# Mutating a minibinder against the toxin HigB-2

The target is HigB-2, a toxin from Anaerolineae, and the sequence used here may represent one domain of the protein.

Target sequence: MEVIGISVFTRQIQQLFTDDEYRLLQSVLIQRPDFGKVIPQSGGLRKKRWSLGKKRKLGGVRIIYFWAISNNQLLLLFIYAKNKTDDLSLDQLKQLESIIKKDYP

The binding site spans a helix, a strand and the adjoining loops. The target's helix presents acidic D19, D20 and E21, followed by R23, L24, S27, V28 and Q31, with R32 and F35 just beyond. The strand carries K48, R49 and W50 and leads into a loop at S51, L52 and G53. Target K82 lies in another helix.

The binder has 78 residues and four helices, and meets the target through helices 2, 3 and 4 and its final loop.

Starting binder: DKLKKKFKKLSKKYKKIFKKAYKEVKSKKAKKLLKQLLDQLENVDDEDEREDVVENFEFFEELIKNKGDLKKFFDKIN

In silico complex, binder last:
């Protein structure tokens, strides 16, 4: 399975994780690309909660990705630190959907 | 509460499993990751964090259920 991080995602993950922590996340998603929950009305985007945390009030992140099943590819699109009340806006979801629709109709 | 009970069960189980894996893996990177996972299990103190940890560990539950090799999984990350 091929894992593709878009440049925005790659820059963000480097600020949030060590290389080893990122490799663990990739290994998990490669083996179970279906573990993220499908976001309704997003064109197939998935959200996965992820935490490799210590004693911190902001323990986890949310990974937005697309599993292109017929291409056997994972497209890692967006990562954000968890706030208890923060979710992606509808505009942000539509932007991510438009990125994947160009290459994965 | 159902989440708290599920977390306690997973925490007890995985403390033992990850301690054993920590001793058996050969990679320094794998040892560091396993230590971080153990520290996470010992230091969770709110409901949102418990939920995240439970979701993180669903992968390891399925790996073990399907007779996967935890040592091999962590050593291959490097």
């Amino acid at each position: 399975m091929e894992v593709i991080g878009i440049s925005v995602f790659t820059r963000q993950i480097q600020q949030l994780f060590t290389d080893d922590e990122y490799r663990l996340l990739q290994s998990v998603l490669i083996q179970r690309p279906d573990f993220g929950k499908v976001i309704p009305q997003s064109g197939g985007l998935r959200k996965k909660r992820w935490s490799l945390g210590k004693k911190r009030k902001l323990g986890g992140v949310r990974i937005i990705y697309f599993w292109a099943i017929s291409n056997n590819q994972l497209l890692l699109l967006f990562i954000y630190a968890k706030n208890k009340t923060d979710d992606l806006s509808l505009d942000q979801l539509k932007q991510l959907e438009s990125i994947i629709k160009k290459d994965y109709p | 509460d159902k989440l708290k009970k599920k977390f306690k069960k997973l925490s007890k189980k995985y403390k033992k499993i990850f301690k054993k894996a920590y001793k058996e893996v050969k990679s320094k990177k794998a040892k560091k990751l396993l230590k971080q996972l153990l520290d996470q299990l010992e230091n969770v103190d709110d409901e949102d964090e418990r939920e995240d940890v439970v979701e993180n560990f669903e992968f390891f539950e399925e790996l073990i259920k399907n007779k996967g090799d935890l040592k091999k999984f962590f050593d291959k990350i490097n």

All structures and changes in binding described here come from computation, not experiment. Each design is made from the best design so far and compared with it, and every mutation is in the binder.

## Q36N, D48N and F73N

With Q36N, D48N and F73N together, predicted affinity falls. Originally, binder Q36 hydrogen-bonds to target E21, binder D48 touches target K82, and F73 in helix 4 rests on target L24, S27 and Q31. The mutant cannot be placed reliably on the target. A shorter reach, a lost charge and a lost aromatic ring are all plausible causes.

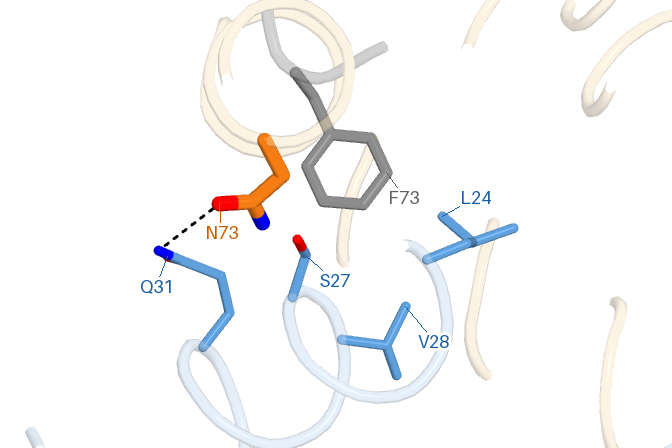
F73N beside target L24, S27, V28 and Q31, with the old side chain gray, the new one orange and target residues blue, as in the other close-ups. Only one of the repeated predictions is pictured each time, with dashes for its possible hydrogen bonds; only those that persist from model to model count as bonds in the text.

## E58M

E58M is predicted to be neutral. Glutamate and methionine at this helix 3 position both only graze target F35, so the more hydrophobic side chain probably has little surface to bury. The starting binder remains the best design so far.

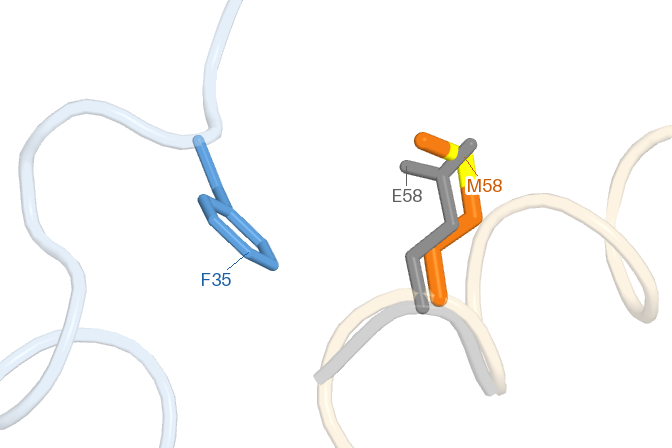
E58M near target F35.

## K29G, L33V and I77L

The combination of K29G, L33V and I77L is predicted to be tolerated, with no gain. Glycine gives up the salt bridge from binder K29 to target D20. V33 still lies against target D20 and L24 but no longer reaches E21. L77 keeps isoleucine's packing on target R23 and L24 and adds a backbone hydrogen bond to R23.

Conservative hydrophobic exchanges seem to fit here, although gains and losses could be cancelling. The mutations are not kept.

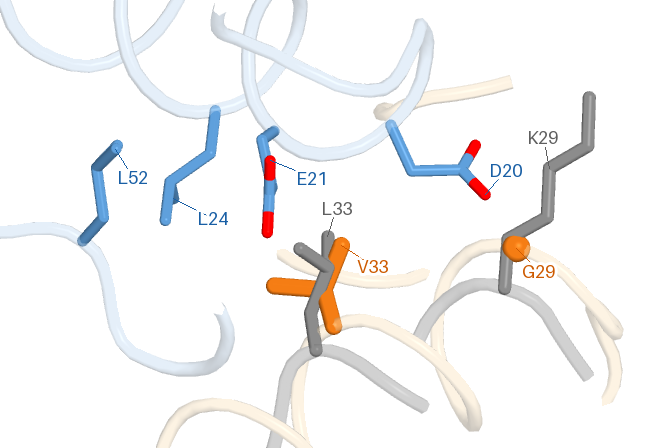
L33V and K29G with target D20, E21, L24 and L52.

## L63P

L63P is predicted to be deleterious. The leucine makes only glancing contact with target Q31, yet the mutant yields no dependable model of the complex. Proline lacks the amide hydrogen needed for helical hydrogen bonding, so the likely cause is distortion of the binder's helix 3.

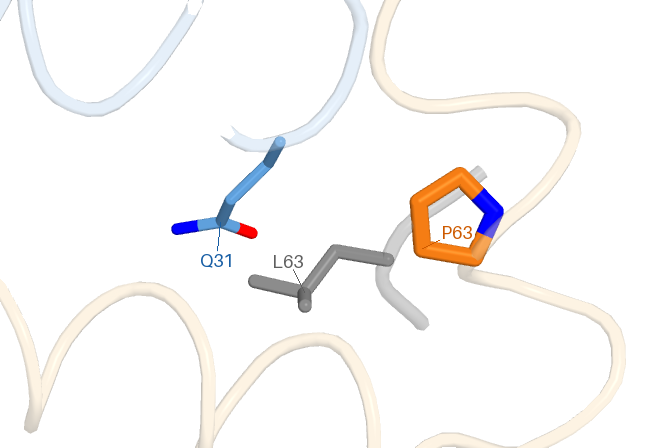
L63P near target Q31.

## K29D, L33K and E58D

Predicted affinity falls when K29D, L33K and E58D are combined, and the binding position becomes uncertain. K29D puts an acid where lysine paired with target D20. L33K puts a charge where leucine covered target L24, while E58D shortens a side chain at the margin. Repulsion and lost hydrophobic packing are reasonable suspects, but their effects cannot be separated.

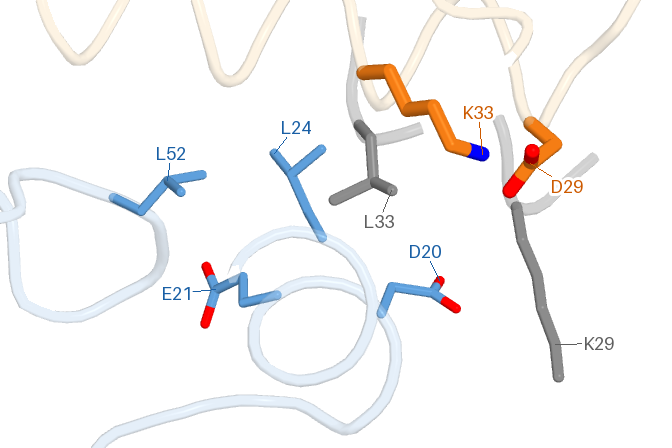
L33K and K29D with target D20, E21, L24 and L52.

## K29R

K29R is predicted to be beneficial. In helix 2, lysine forms a salt bridge with target D20, whereas arginine engages both D19 and D20 and lies against target R23. Its broad guanidinium group suits neighboring carboxylates, which apparently outweighs the nearby positive charge of R23. Binder N56 also shifts its hydrogen bond from the backbone of target S51 to target K48. This becomes the best design so far.

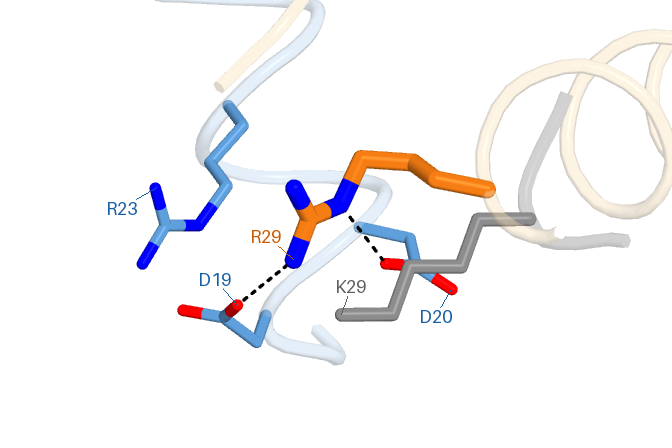
K29R with target D19, D20 and R23.

## E51P

E51P is predicted to be neutral and is not carried forward. Binder E51 forms a salt bridge with target R49, while proline makes no lasting contact. Binder D52 also trades target R49 for K82. The E51 bridge therefore seems dispensable. The position lies near the start of helix 3, where proline is generally easier to accommodate.

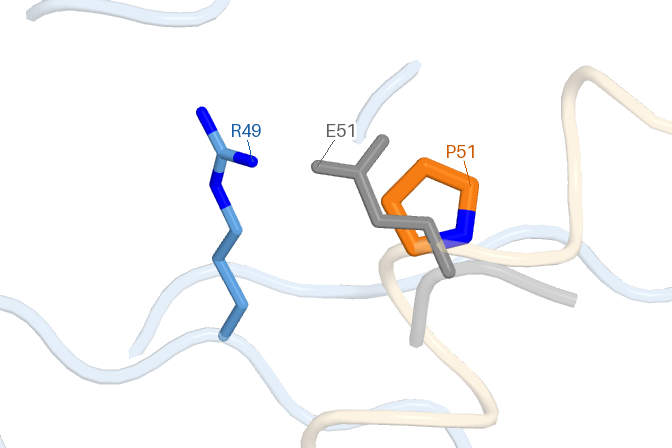
E51P near target R49.

## I77S

With I77S, predicted affinity falls sharply. Isoleucine in the binder's final loop packs against target R23 and L24, and the serine variant has no reliably modelled binding position. Serine is small and polar, whereas the leucine tolerated earlier preserves nonpolar bulk. The comparison suggests that this position is a hydrophobic anchor.

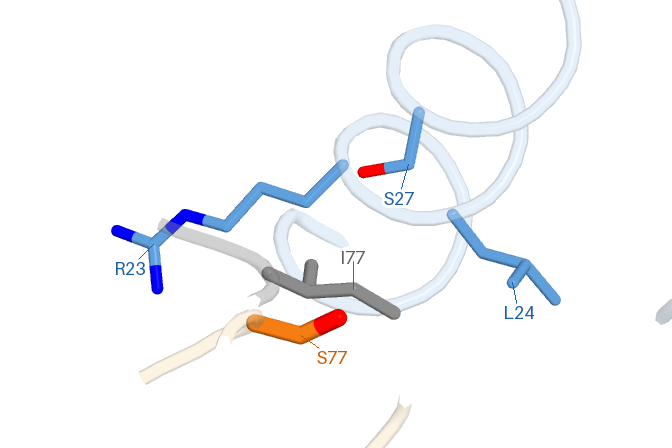
I77S with target R23, L24 and S27.

## Q36H, F59W and E62Y

Together, Q36H, F59W and E62Y are predicted to be damaging. Histidine loses the hydrogen bond from binder Q36 to target E21. Tyrosine rests on target R32 but cannot replace the salt bridge made by binder E62. W59 covers the same target residues as phenylalanine: V28, Q31, R32 and F35. The larger rings thus seem to add little while polar contacts are lost, including that between binder R29 and target D19.

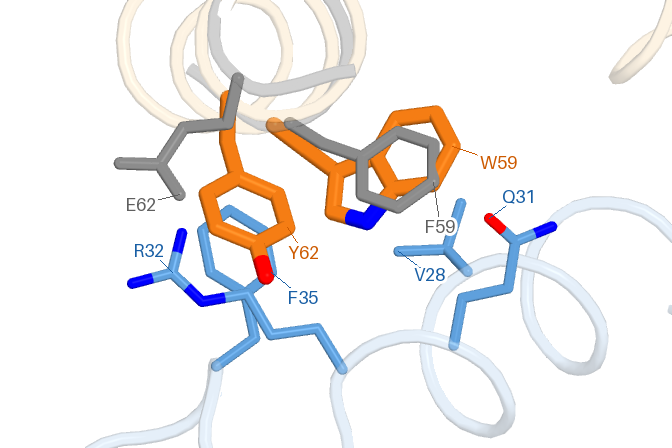
F59W and E62Y with target V28, Q31, R32 and F35.

## E51T

Predicted affinity holds steady with E51T. Threonine still touches target R49, but without a salt bridge. As with proline, removing this charge seems to cost little, perhaps because other acids in helix 3 lie near the same basic patch. The best design so far keeps E51.

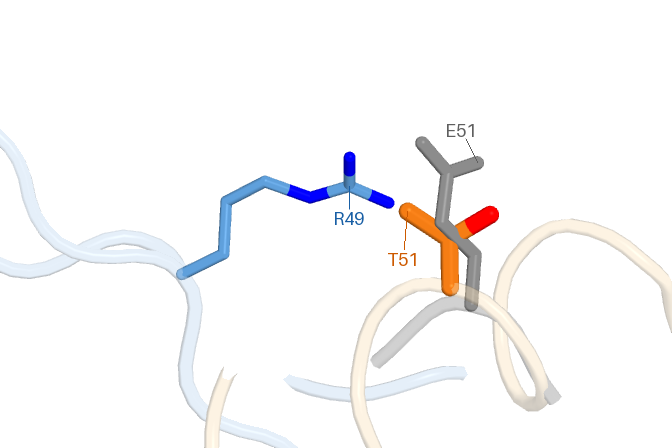
E51T beside target R49.

## N56L

N56L is predicted to be strongly advantageous. Asparagine in helix 3 hydrogen-bonds to target K48 and touches W50. Leucine gives up that bond and packs against both W50 and L52. Nearby, binder D52 gains a hydrogen bond to target S51, while binder Q40 loses one and settles against target L52.

The likely explanation is that these nonpolar neighbors suit leucine better than an amide, which is costly to strip of water. L56 joins R29 in the best design so far.

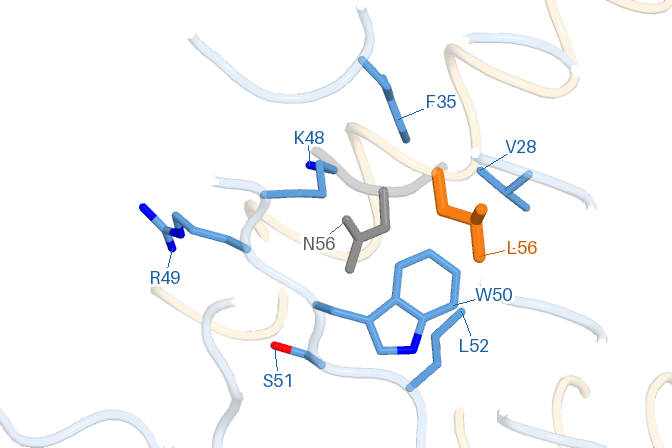
N56L among target V28, F35, K48, R49, W50, S51 and L52.

## Y22L

Y22L leaves predicted affinity essentially unchanged and is not kept. Neither residue at this helix 1 position makes persistent contact with the target. Binder D48 loses its packing on target K82, with no evident consequence.

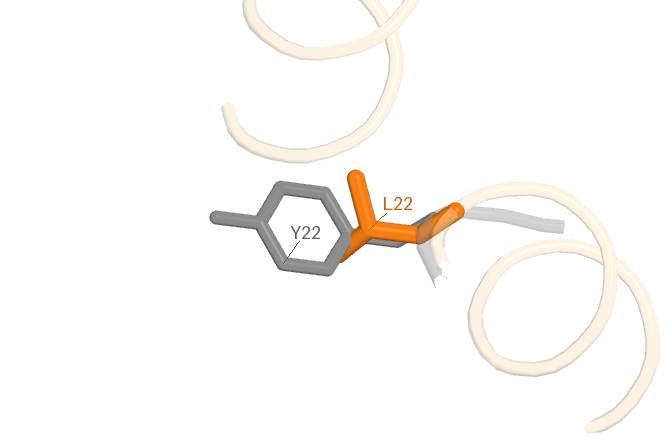
Y22L, with no target residue close enough to be drawn.

## L37V, Q40E and E62Q

The set L37V, Q40E and E62Q is predicted to be deleterious. Valine loses the packing of binder L37 on target L52 and only brushes L24. Binder Q40 hydrogen-bonds to the backbone of target S51 and G53, whereas glutamate loses these bonds and brings negative charge close to target E21. E62Q removes the salt bridge to target R32. Any of these changes could contribute.

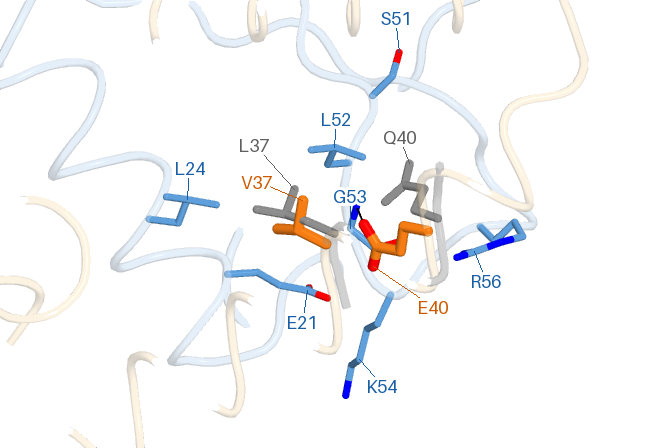
Q40E and L37V with target E21, L24, S51, L52, G53, K54 and R56.

## K32R, V53I and N78Q

Predicted affinity rises with K32R, V53I and N78Q. Binder K32 scarcely reaches target D20, but arginine forms a salt bridge with it. I53 loses valine's slight contact with target L52, and Q78 loses a backbone hydrogen bond to target R23. Binder E49 also comes to rest on target S51.

The new salt bridge is an attractive explanation, but no design tests it alone. All three mutations enter the best design so far.

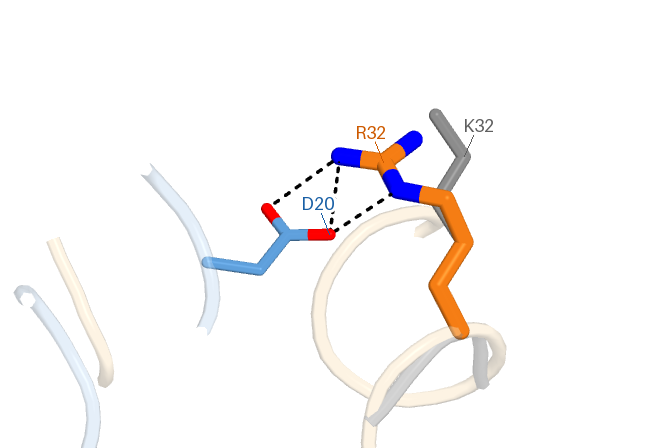
K32R beside target D20.

## R29E, E51Y and F59M

Combining R29E, E51Y and F59M is predicted to be damaging. The charge reversal at binder position 29 removes the salt bridges to target D19 and D20. Y51 touches target R49 without pairing with its charge. M59 keeps phenylalanine's partners, although binder L56 shifts from target W50 to V28. Since position 51 tolerates losing its charge, suspicion falls more on the other mutations.

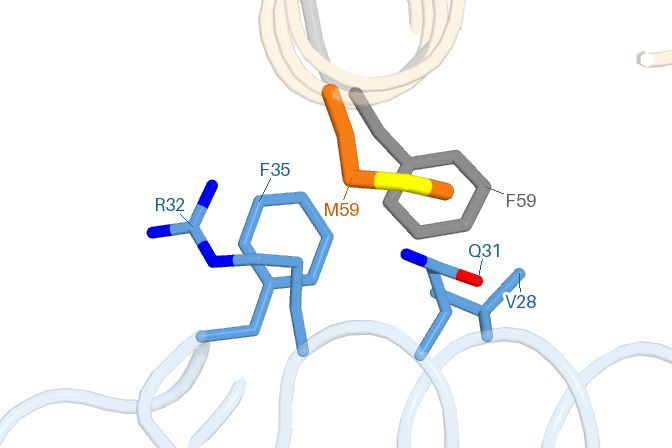
F59M with target V28, Q31, R32 and F35.

## E51N, L56F and F59W

With E51N, L56F and F59W, predicted affinity falls. N51 loses the salt bridge to target R49. Where binder L56 packs on target W50, phenylalanine also reaches V28, F35, K48 and L52, while W59 loses contact with target F35. Enlarging side chains on adjacent helical turns may crowd the interface, though the contacts do not establish this. Touching more of the target does not by itself improve a design.

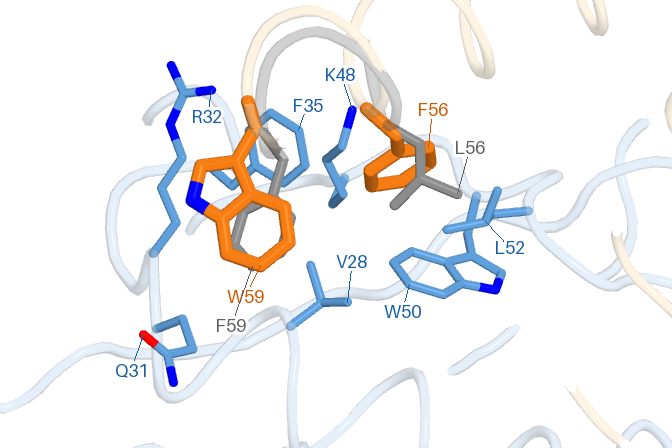
F59W and L56F with target V28, Q31, R32, F35, K48, W50 and L52.

## R29E, D39G and E51W

R29E, D39G and E51W are jointly predicted to be deleterious. Glutamate again forfeits the salt bridges to target D19 and D20, and W51 only skims target R49. Binder position 39 has no stable target contact before or after, but glycine may loosen helix 2. Binder E62 also loses its bridge to target R32. Every design with an acid at position 29 fares worse, although each carries other mutations.

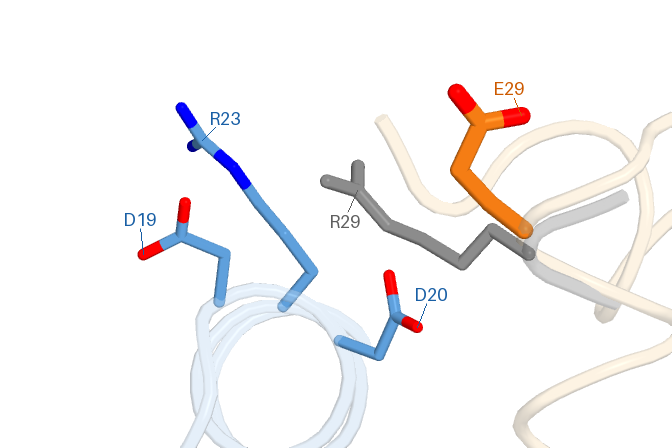
R29E with target D19, D20 and R23.

## L33I

L33I is predicted to be tolerated, without improvement, and is not kept. Isoleucine packs on target D20 and L24 just as leucine does. Together with the earlier valine, this suggests that nonpolar character matters more here than exact branching.

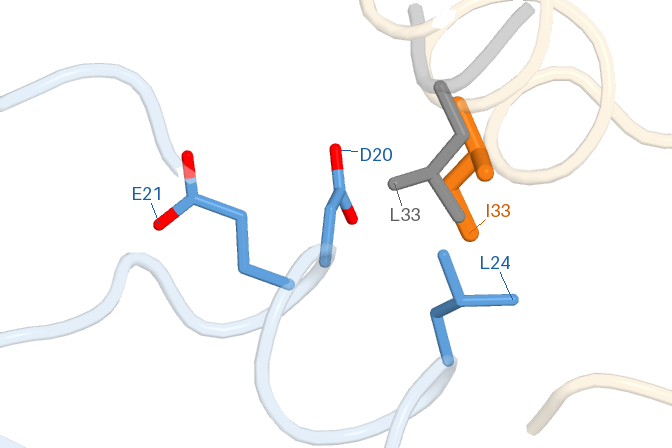
L33I with target D20, E21 and L24.

## The resulting binder

The best design overall carries K29R, K32R, V53I, N56L and N78Q. Its predicted affinity is far higher than that of the starting binder, and its interface is modelled with confidence.

Final binder: DKLKKKFKKLSKKYKKIFKKAYKEVKSKRAKRLLKQLLDQLENVDDEDEREDIVELFEFFEELIKNKGDLKKFFDKIQ

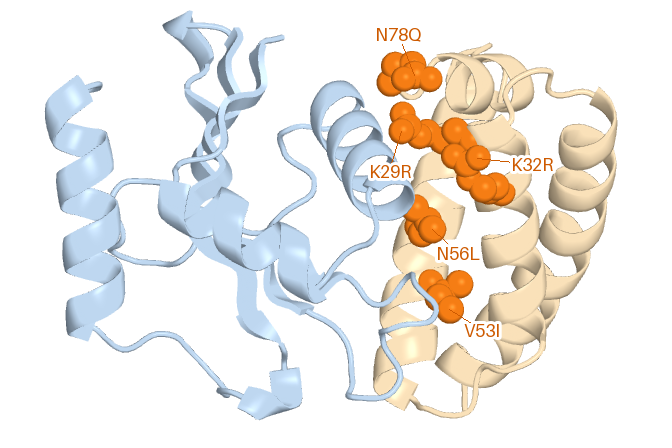
The final complex, with the target pale blue, the binder pale orange and the side chains that differ from the start shown as orange spheres.

## What the predictions favor against HigB-2

The predictions favor a hydrophobic center bordered by complementary charges. The clearest evidence is for binder L56 against target W50, and for a bulky aliphatic residue at binder position 77 against target R23 and L24. Binder L33, L37, F59 and F73 complete the nonpolar surface, although the last three are changed only alongside other mutations.

At the edges, the favored design sets arginine at binder position 29 against target D19 and D20, with another at position 32 whose individual benefit is less certain. Binder Q36 and Q40 hydrogen-bond to target E21 and the S51–G53 backbone, respectively. Binder D48, D52 and E55 face the basic patch of target K48, R49 and K82, and binder E62 pairs with target R32. Binder positions 22, 51 and 58 appear permissive.

The predictions argue against a small polar residue at binder position 77 and proline at 63. More tentatively, they disfavor acids at 29 and 40, a charge at 33, and larger rings at 56 and 59.